# Antibody Fv design against a DUF1905 domain-containing protein from Alphaproteobacteria

Target sequence: MAFFPYAFEGAVVHHDLGGMIYTAIFLPDELAAELPFDGPRLRATGEVNDVAFAAAWQPSRGRWYMMLSKKLLRDAGLAVGDVAEVRFRIEPTDQVDAHPDIERALDADDALRRAWDALTPGKRRGWTHRVGSAKTAPTRLKRLVELTSALSGGPDPFARRSKA

Starting Fv, with heavy (HC) and light (LC) chains each numbered sequentially: VH: QVQLVQSGAEVKKPGSSVKVSCKASGGDTSVANISWVRQAPGQGLEWMGGIVGKRLTTNYAQKFQGRVTITADESTSTAYMELSSLRSEDTAVYYCARAMPFFSLSTRLLLLYLAIWGQGTTVTVSS VL: QSALTQPASVSASPGQSITISCTGTSSDDGRSIIRSWYQQHPGKAPKLLIFDVSKRPSGVSHRFSGSKSGNTASLTISGLQAEDEADYYCASEPELGSHVFGTGTKVTVL

Predicted starting complex, target first:
């Protein structure tokens, strides 16, 4: 059986990030003080109500939170307002993060994460630049929605036409 | 999986000291939150002291204050417990254990539960 | 440090349920509450069995359950099996990282 060196109870909440609303759980500050945060995010594996997950702790206004995917919520029987038991360990990672808004969207949706990982490196760089170069928050949100639509089978503005 | 592997059995004379090592391996090798618990033959478990948090703050049971020293070496993932001025009643199995921190929402307390245990080190004190 | 009192022994036949009590001193502070149980087979290290009064670590059978009433904690083993023959210790954490163990209960499976 897997050992998880950290555990806590926390409430499942809505978390509004730049106009995108996610379902998340916040790390208690008392436990966060014991963790080896040394970068912009810290990847973790563990269980939420005994249901396995892989995700990341990310900063928000002096606290740390983790996105809960729709699949994880369903499998764990959780909804906003419920208290969940979380057990986890910190995992090393050598993967370079995309733009923070992109990473948050991918952490909230396993299917989007798989579709993103299936992109070529050039397409990942292209989307990262498109979202990150937005000068206003409404424009950045619009470009983020373009990405999530493309990953879900919608139009891909970077796609080349098929040869005739 | 994380494992705690302790140093081998020791036979000591009264008045001497013993230093037991506890090496963490196989995953998260942090030495934070390592406790030392002993068990004399036919007796129960007795907490001696430990290391708390990532700052490696030590605390000791009052009974052992002044005789026990607990240290850690982060570079080798090893904790140590040294007991001095040994007496025959110190004959026991000495365990290291790593705590799982758990935050309880209802009480808002951070608690440490001894989740992973070393195999134990027998220390025999005889003249 | 305060001792936690347990019965010295409890026995029952396979398939029965047993309950082990653990009583602390009369205290209402939140940290002195008895919250954990450890199982120890002969010649082996202890194993965390119950934490936070009633929670089980991964891999611990649902036959083990914990509860509390006042300053008394209880461990119940349902469907008793031969492998449950062991010593059982309750514990509390009166200060962060300080531990107090109970006197221990030997469980015998008849």
């Amino acid at each position: 059986m897997a050992f998880f060196p950290y555990a806590f109870e926390g409430a499942v909440v809505h978390h509004d990030l730049g106009g995108m609303i996610y379902t998340a759980i916040f790390l208690p500050d008392e436990l966060a003080a014991e963790l080896p945060f040394d970068g912009p995010r810290l990847r973790a594996t563990g269980e939420v109500n005994d249901v396995a997950f892989a995700a990341a702790w990310q900063p928000s206004r002096g606290r740390w939170y983790m996105m809960l995917s729709k699949k994880l919520l369903r499998d764990a029987g959780l909804a906003v307002g419920d208290v969940a038991e979380v057990r986890f360990r910190i995992e090393p990672t050598d993967q370079v993060d995309a733009h923070p808004d992109i990473e948050r969207a991918l952490d909230a949706d396993d299917a989007l994460r798989r579709a993103w990982d299936a992109l070529t490196p050039g397409k990942r760089r292209g989307w990262t630049h498109r979202v990150g170069s937005a000068k206003t928050a409404p424009t950045r949100l619009k470009r983020l929605v373009e990405l999530t639509s493309a990953l879900s089978g919608g139009p891909d503005p970077f796609a080349r036409r098929s040869k005739a | 999986q994380v494992q705690l592997v302790q140093s081998g059995a020791e036979v000591k004379k009264p008045g001497s000291s013993v230093k037991v090592s506890c090496k963490a391996s196989g995953g998260d090798t942090s030495v934070a939150n390592i406790s030392w618990v002993r068990q004399a033959p036919g007796q129960g478990l007795e907490w001696m002291g430990g290391i708390v948090g990532k700052r490696l703050t030590t605390n000791y049971a009052q009974k052992f204050q002044g005789r026990v020293t607990i240290t850690a070496d982060e570079s080798t993932s090893t904790a140590y417990m040294e007991l001095s001025s040994l007496r025959s009643e110190d004959t026991a199995v000495y365990y290291c254990a790593r705590a799982m921190p758990f935050f309880s929402l209802s009480t808002r307390l951070l608690l440490l539960y001894l989740a992973i245990w070393g195999q134990g080190t027998t220390v025999t004190v005889s003249s | 440090q305060s001792a936690l009192t347990q019965p010295a022994s409890v026995s029952a036949s396979p398939g029965q349920s047993i309950t082990i009590s653990c009583t602390g001193t009369s205290s209402d502070d939140g940290r002195s509450i008895i919250r954990s149980w450890y199982q120890q087979h002969p010649g082996k290290a202890p194993k965390l069995l119950i934490f936070d009064v009633s929670k089980r670590p991964s891999g611990v059978s649902h036959r083990f359950s914990g509860s509390k009433s006042g300053n008394t904690a209880s461990l119940t083993i349902s469907g008793l099996q031969a492998e449950d023959e062991a010593d059982y210790y309750c514990a509390s954490e009166p200060e962060l990282g300080s531990h107090v163990f109970g006197t221990g209960t030997k469980v015998t499976v008849l």

All structures and changes in binding were computed, not measured.

## The light chain edge

The first step, LC R56V+S58R, left computed binding essentially unchanged. In CDR-L2, LC Arg58 traded the serine's hydrogen bond to target Arg87 for a salt bridge with target Glu47, while LC Val56 only grazed Arg87. The exchanges may have balanced out, and the starting design remained the current lead.

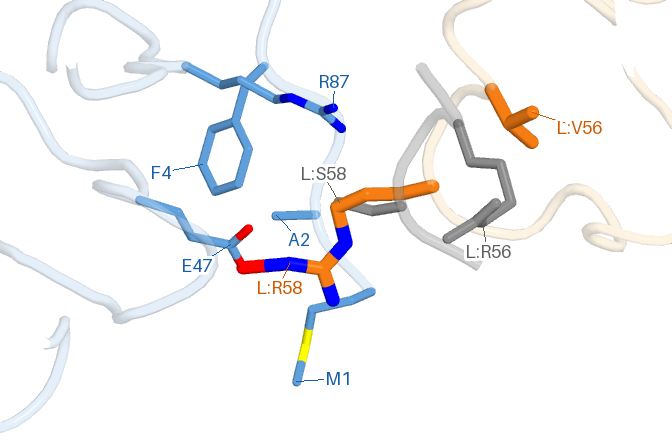
LC R56V+S58R near target Met1, Glu47 and Arg87, with old side chains gray, new ones orange and target residues blue. Only one of the repeated predictions is pictured each time, with dashes for its possible hydrogen bonds; a bond that most other predictions lack is treated as absent in the text.

## The target's N-terminus and adjoining strand

The predicted effect of HC F102G+F103Y was strongly negative. In CDR-H3, the two phenylalanines had covered target Ala7 to Glu9, with HC Phe103 also pairing backbone to backbone with that strand. The variant could not be placed reliably, so its contacts were unknown. Losing a ring and adding glycine's flexibility may have unsettled the loop.

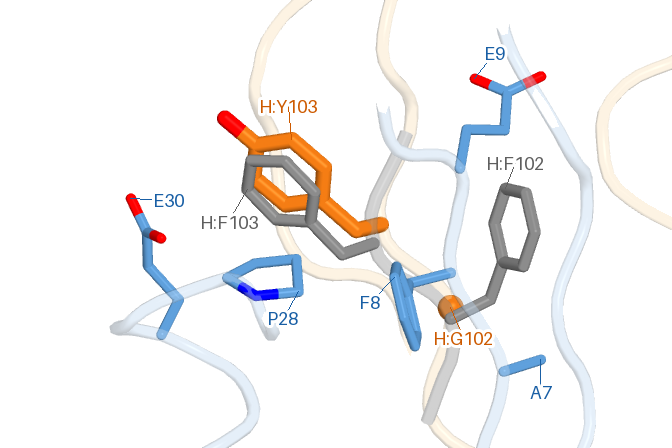
HC F102G+F103Y overlaid on the earlier pose, beside target Ala7, Phe8, Glu9, Pro28 and Glu30.

With HC D28F+A99G, computed binding went up sharply, and this variant became the current lead. In CDR-H1, HC Asp28 had scarcely reached the target, whereas the phenylalanine lay against target Phe3 and Pro5, as HC Met100 now did too. HC Gly99 made no lasting contact but may have let CDR-H3 settle differently, so either substitution could have been responsible.

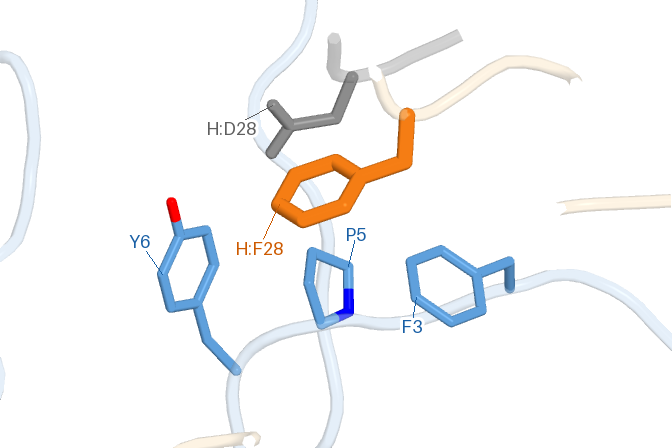
HC D28F beside target Phe3, Pro5 and Tyr6.

HC F28Y+F103G was predicted to bind much more weakly. HC Tyr28 preserved the phenylalanine's contacts. HC Gly103 kept the backbone hydrogen bonds but lost the packing on target Phe8, Pro28 and Glu30, and the pose shifted. Backbone pairing apparently needed a side chain to support it.

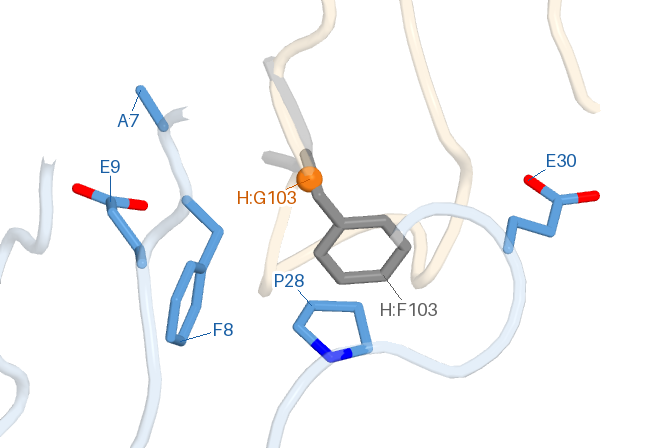
HC F103G with target Ala7, Phe8, Glu9, Pro28 and Glu30.

Computed binding also went down steeply with HC L105S+S106R. HC Ser105 added a hydrogen bond to target Glu9 but gave up the leucine's contact with target Gly10 and Val83. HC Arg106, despite its complementary charge, only brushed Glu9. The polar bond probably could not replace the hydrophobic packing.

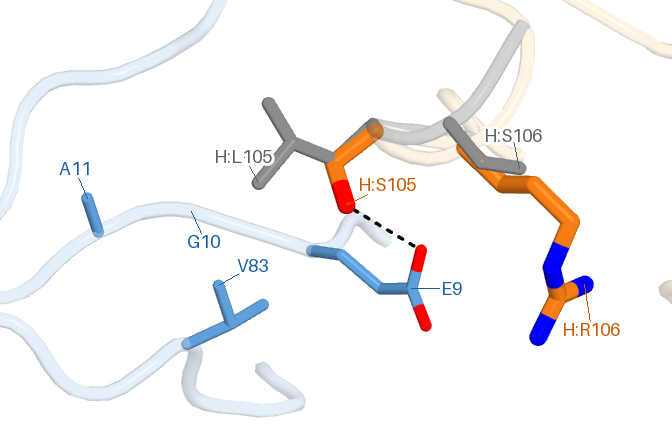
HC L105S+S106R near target Glu9, Gly10, Ala11 and Val83.

## Between strand and helix

HC K54R+P101I had a positive predicted effect and became the current lead. Unlike proline, HC Ile101 had a backbone NH to donate, which plausibly explained its new hydrogen bond to target Pro5. It also exchanged packing on target Tyr6 for Glu34. In CDR-H2, HC Arg54 kept the lysine's bonds to target Glu34 and Leu35 but lost contact with Ala33. Neither substitution was tested alone.

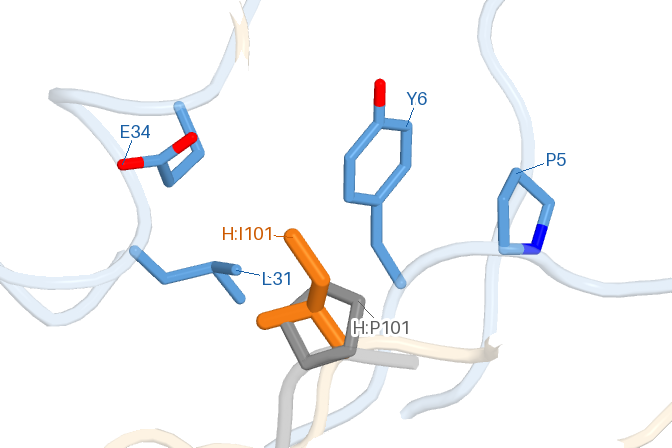
HC P101I among target Pro5, Tyr6, Leu31 and Glu34.

HC A115E + LC E95K made no appreciable difference to computed binding and was not kept. HC Glu115 rested on target Phe3 as the alanine had, and LC position 95 stayed clear of the target. Neither new charge found a partner there.

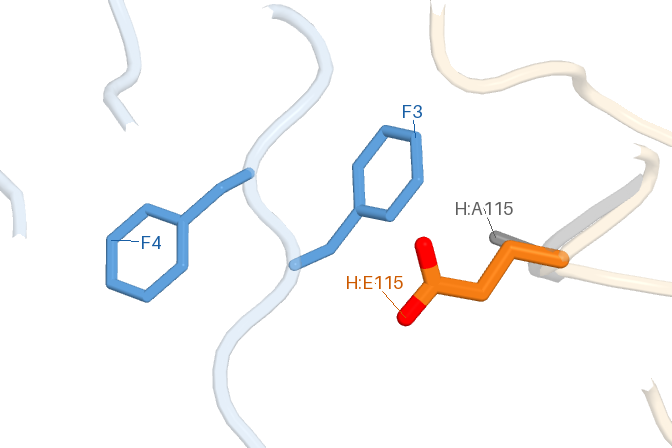
HC A115E next to target Phe3 and Phe4.

HC I101Y+L111S was predicted to bind more tightly and took over as the current lead. HC Tyr101 retained the isoleucine's contacts, added packing on target Tyr6 and hydrogen-bonded to target Glu34. A ring with a polar tip seemed well suited to this partly hydrophobic, partly acidic site. HC position 111 had no stable target contact before or after, though an indirect contribution was possible.

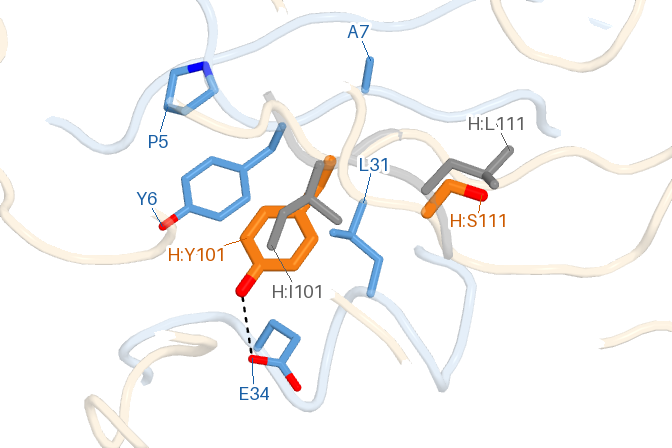
HC I101Y+L111S with target Pro5, Tyr6, Ala7, Leu31 and Glu34.

## Along the strand and the helix face

After HC F28D+L105F, computed binding stayed about level, and the current lead was retained. HC Phe105 still covered target Glu9 and Val83, though not Gly10, while HC Asp28 largely withdrew from target Phe3 and Pro5. Either the ring at HC 28 mattered little in this background, or the new ring at HC 105 compensated.

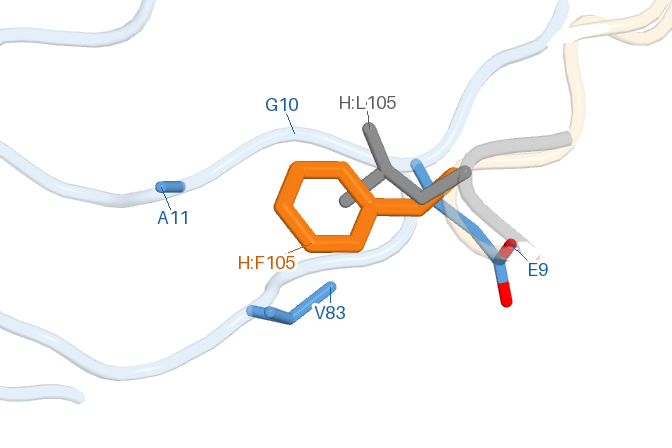
HC L105F beside target Glu9, Gly10, Ala11 and Val83.

For HC Y101S+L110I, the predicted effect was large and negative. HC Ile110 touched target Glu30 and Leu31 just as the leucine had. HC Ser101 kept its backbone bonds but lost all the tyrosine's side-chain contacts with target Tyr6, Leu31 and Glu34, making it the likelier cause.

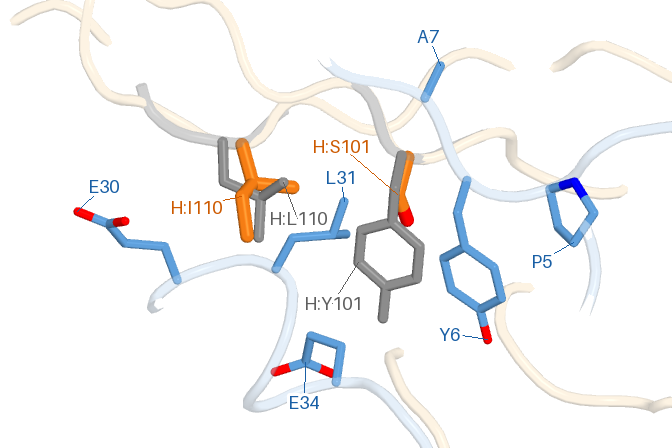
HC Y101S+L110I with target Pro5, Tyr6, Ala7, Glu30, Leu31 and Glu34.

HC F103Q+S104N was predicted to bind about as tightly as the current lead, which it did not replace. HC Gln103 lost the packing on target Phe8 but still reached Pro28 and hydrogen-bonded to Glu30 and the Leu31 backbone. HC Arg108 gained a salt bridge with target Glu30, while HC Asn104 remained peripheral. These polar contacts may have made up for the ring, as glycine could not.

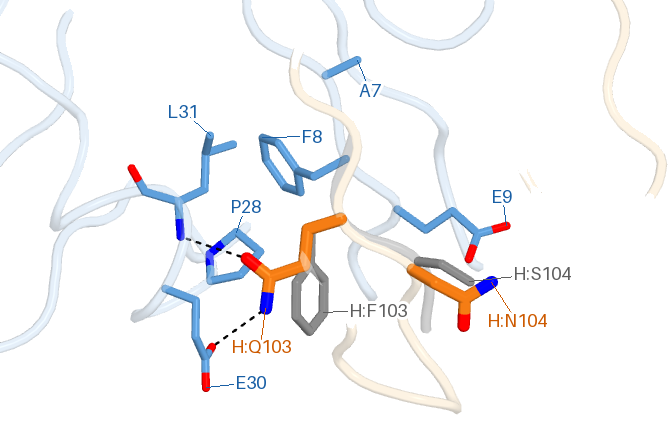
HC F103Q+S104N near target Ala7 to Glu9, Pro28, Glu30 and Leu31.

Computed binding went down with HC F28E+L110N. HC Glu28 touched target Pro5 but no longer Phe3, and HC Asn110 lost the leucine's packing on the helix at target Glu30 and Leu31. HC Arg54 and Tyr101 also lost their hydrogen bonds to target Glu34. Since an acid at HC 28 had been tolerated earlier, the loosened helix contact was the more plausible explanation.

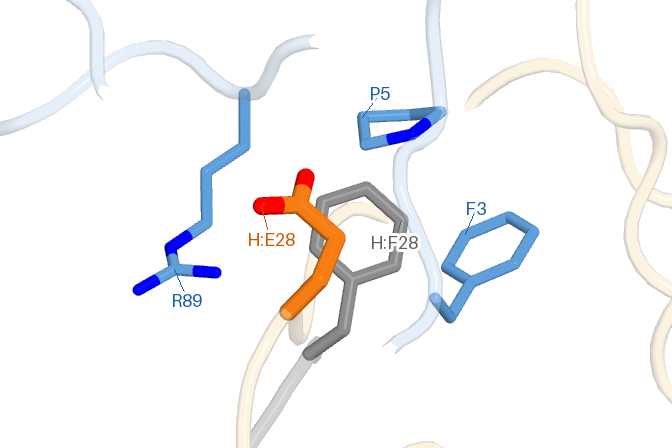
HC F28E near target Phe3, Pro5 and Arg89.

HC F28P+F102K was predicted to bind far more weakly. HC Pro28 fell out of contact, and HC Lys102 touched target Ala7 and Phe8 but, despite its charge, not Glu9. The backbone bonds from HC Phe103 and Leu105 to Glu9 disappeared too, suggesting that HC Phe102 had helped hold the loop against the strand.

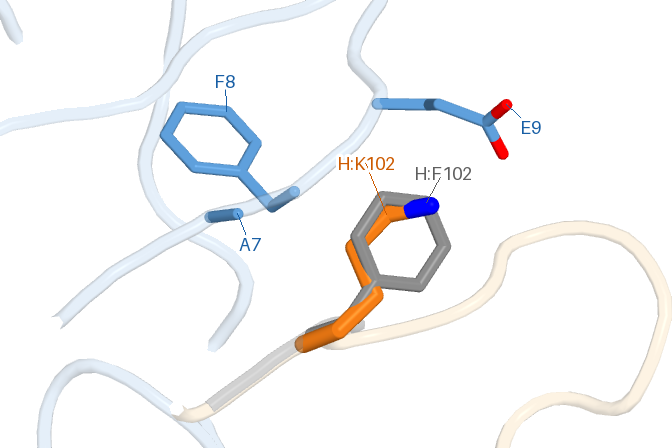
HC F102K along target Ala7, Phe8 and Glu9.

## The loop beyond the helix

The predicted effect of HC R54Y+I116E was neutral, so the current lead stayed. HC Tyr54 replaced the arginine's hydrogen bonds to target Glu34 and Leu35 with packing on Pro36. HC Glu116 still touched target Phe3, while HC Phe28 lost its contacts. The contacts did not explain why these losses cost so little.

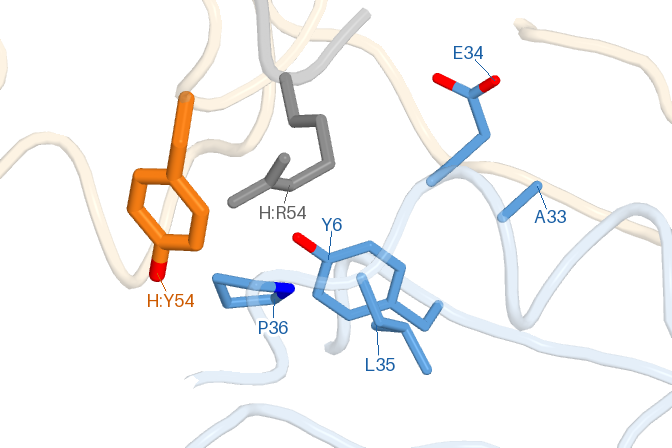
HC R54Y with target Tyr6 and Ala33 to Pro36.

HC F28Q+R54I likewise left computed binding about where it was and was not adopted. HC Gln28 kept contact with target Phe3 but not Pro5. HC Ile54 retained the backbone bond to target Glu34 and lay along Glu34, Leu35 and Pro36, so packing apparently could substitute for the arginine's side-chain hydrogen bond.

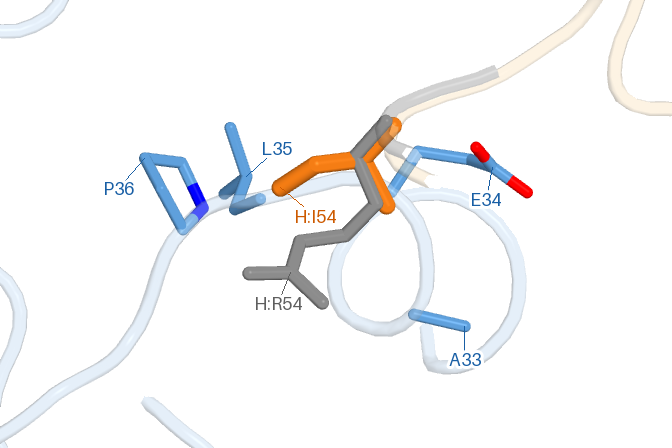
HC R54I against target Ala33, Glu34, Leu35 and Pro36.

## The whole interface

The best design carried HC D28F+K54R+A99G+P101Y+L111S and was predicted to bind much more tightly than the start.

Final sequence: VH: QVQLVQSGAEVKKPGSSVKVSCKASGGFTSVANISWVRQAPGQGLEWMGGIVGRRLTTNYAQKFQGRVTITADESTSTAYMELSSLRSEDTAVYYCARGMYFFSLSTRLLSLYLAIWGQGTTVTVSS VL: QSALTQPASVSASPGQSITISCTGTSSDDGRSIIRSWYQQHPGKAPKLLIFDVSKRPSGVSHRFSGSKSGNTASLTISGLQAEDEADYYCASEPELGSHVFGTGTKVTVL

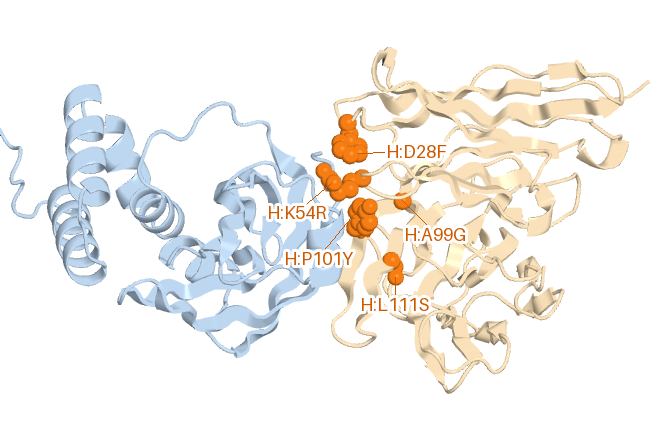
The final complex, with the target pale blue, the binder pale orange and side chains that differ from the start as orange spheres.

Because substitutions came in pairs, the preferences at single positions were inferred. The predictions favored a CDR-H3 whose backbone paired with target Pro5, Ala7 and Glu9, supported by substantial side chains. That meant tyrosine at HC 101, bridging strand and helix, phenylalanine at HC 102, and phenylalanine or a hydrogen-bonding glutamine at HC 103. They also favored leucine or phenylalanine at HC 105 over target Val83, and leucine at HC 110 against target Leu31.

The edges were more permissive. Phenylalanine at HC 28 covered target Phe3 and Pro5 but appeared replaceable, and HC 54 accepted arginine, tyrosine or isoleucine. The predictions argued against shrinking HC 101, 102, 103 or 105 to glycine or serine, and against trading hydrophobic packing at HC 102, 105 or 110 for polar groups, even beside the target's glutamates.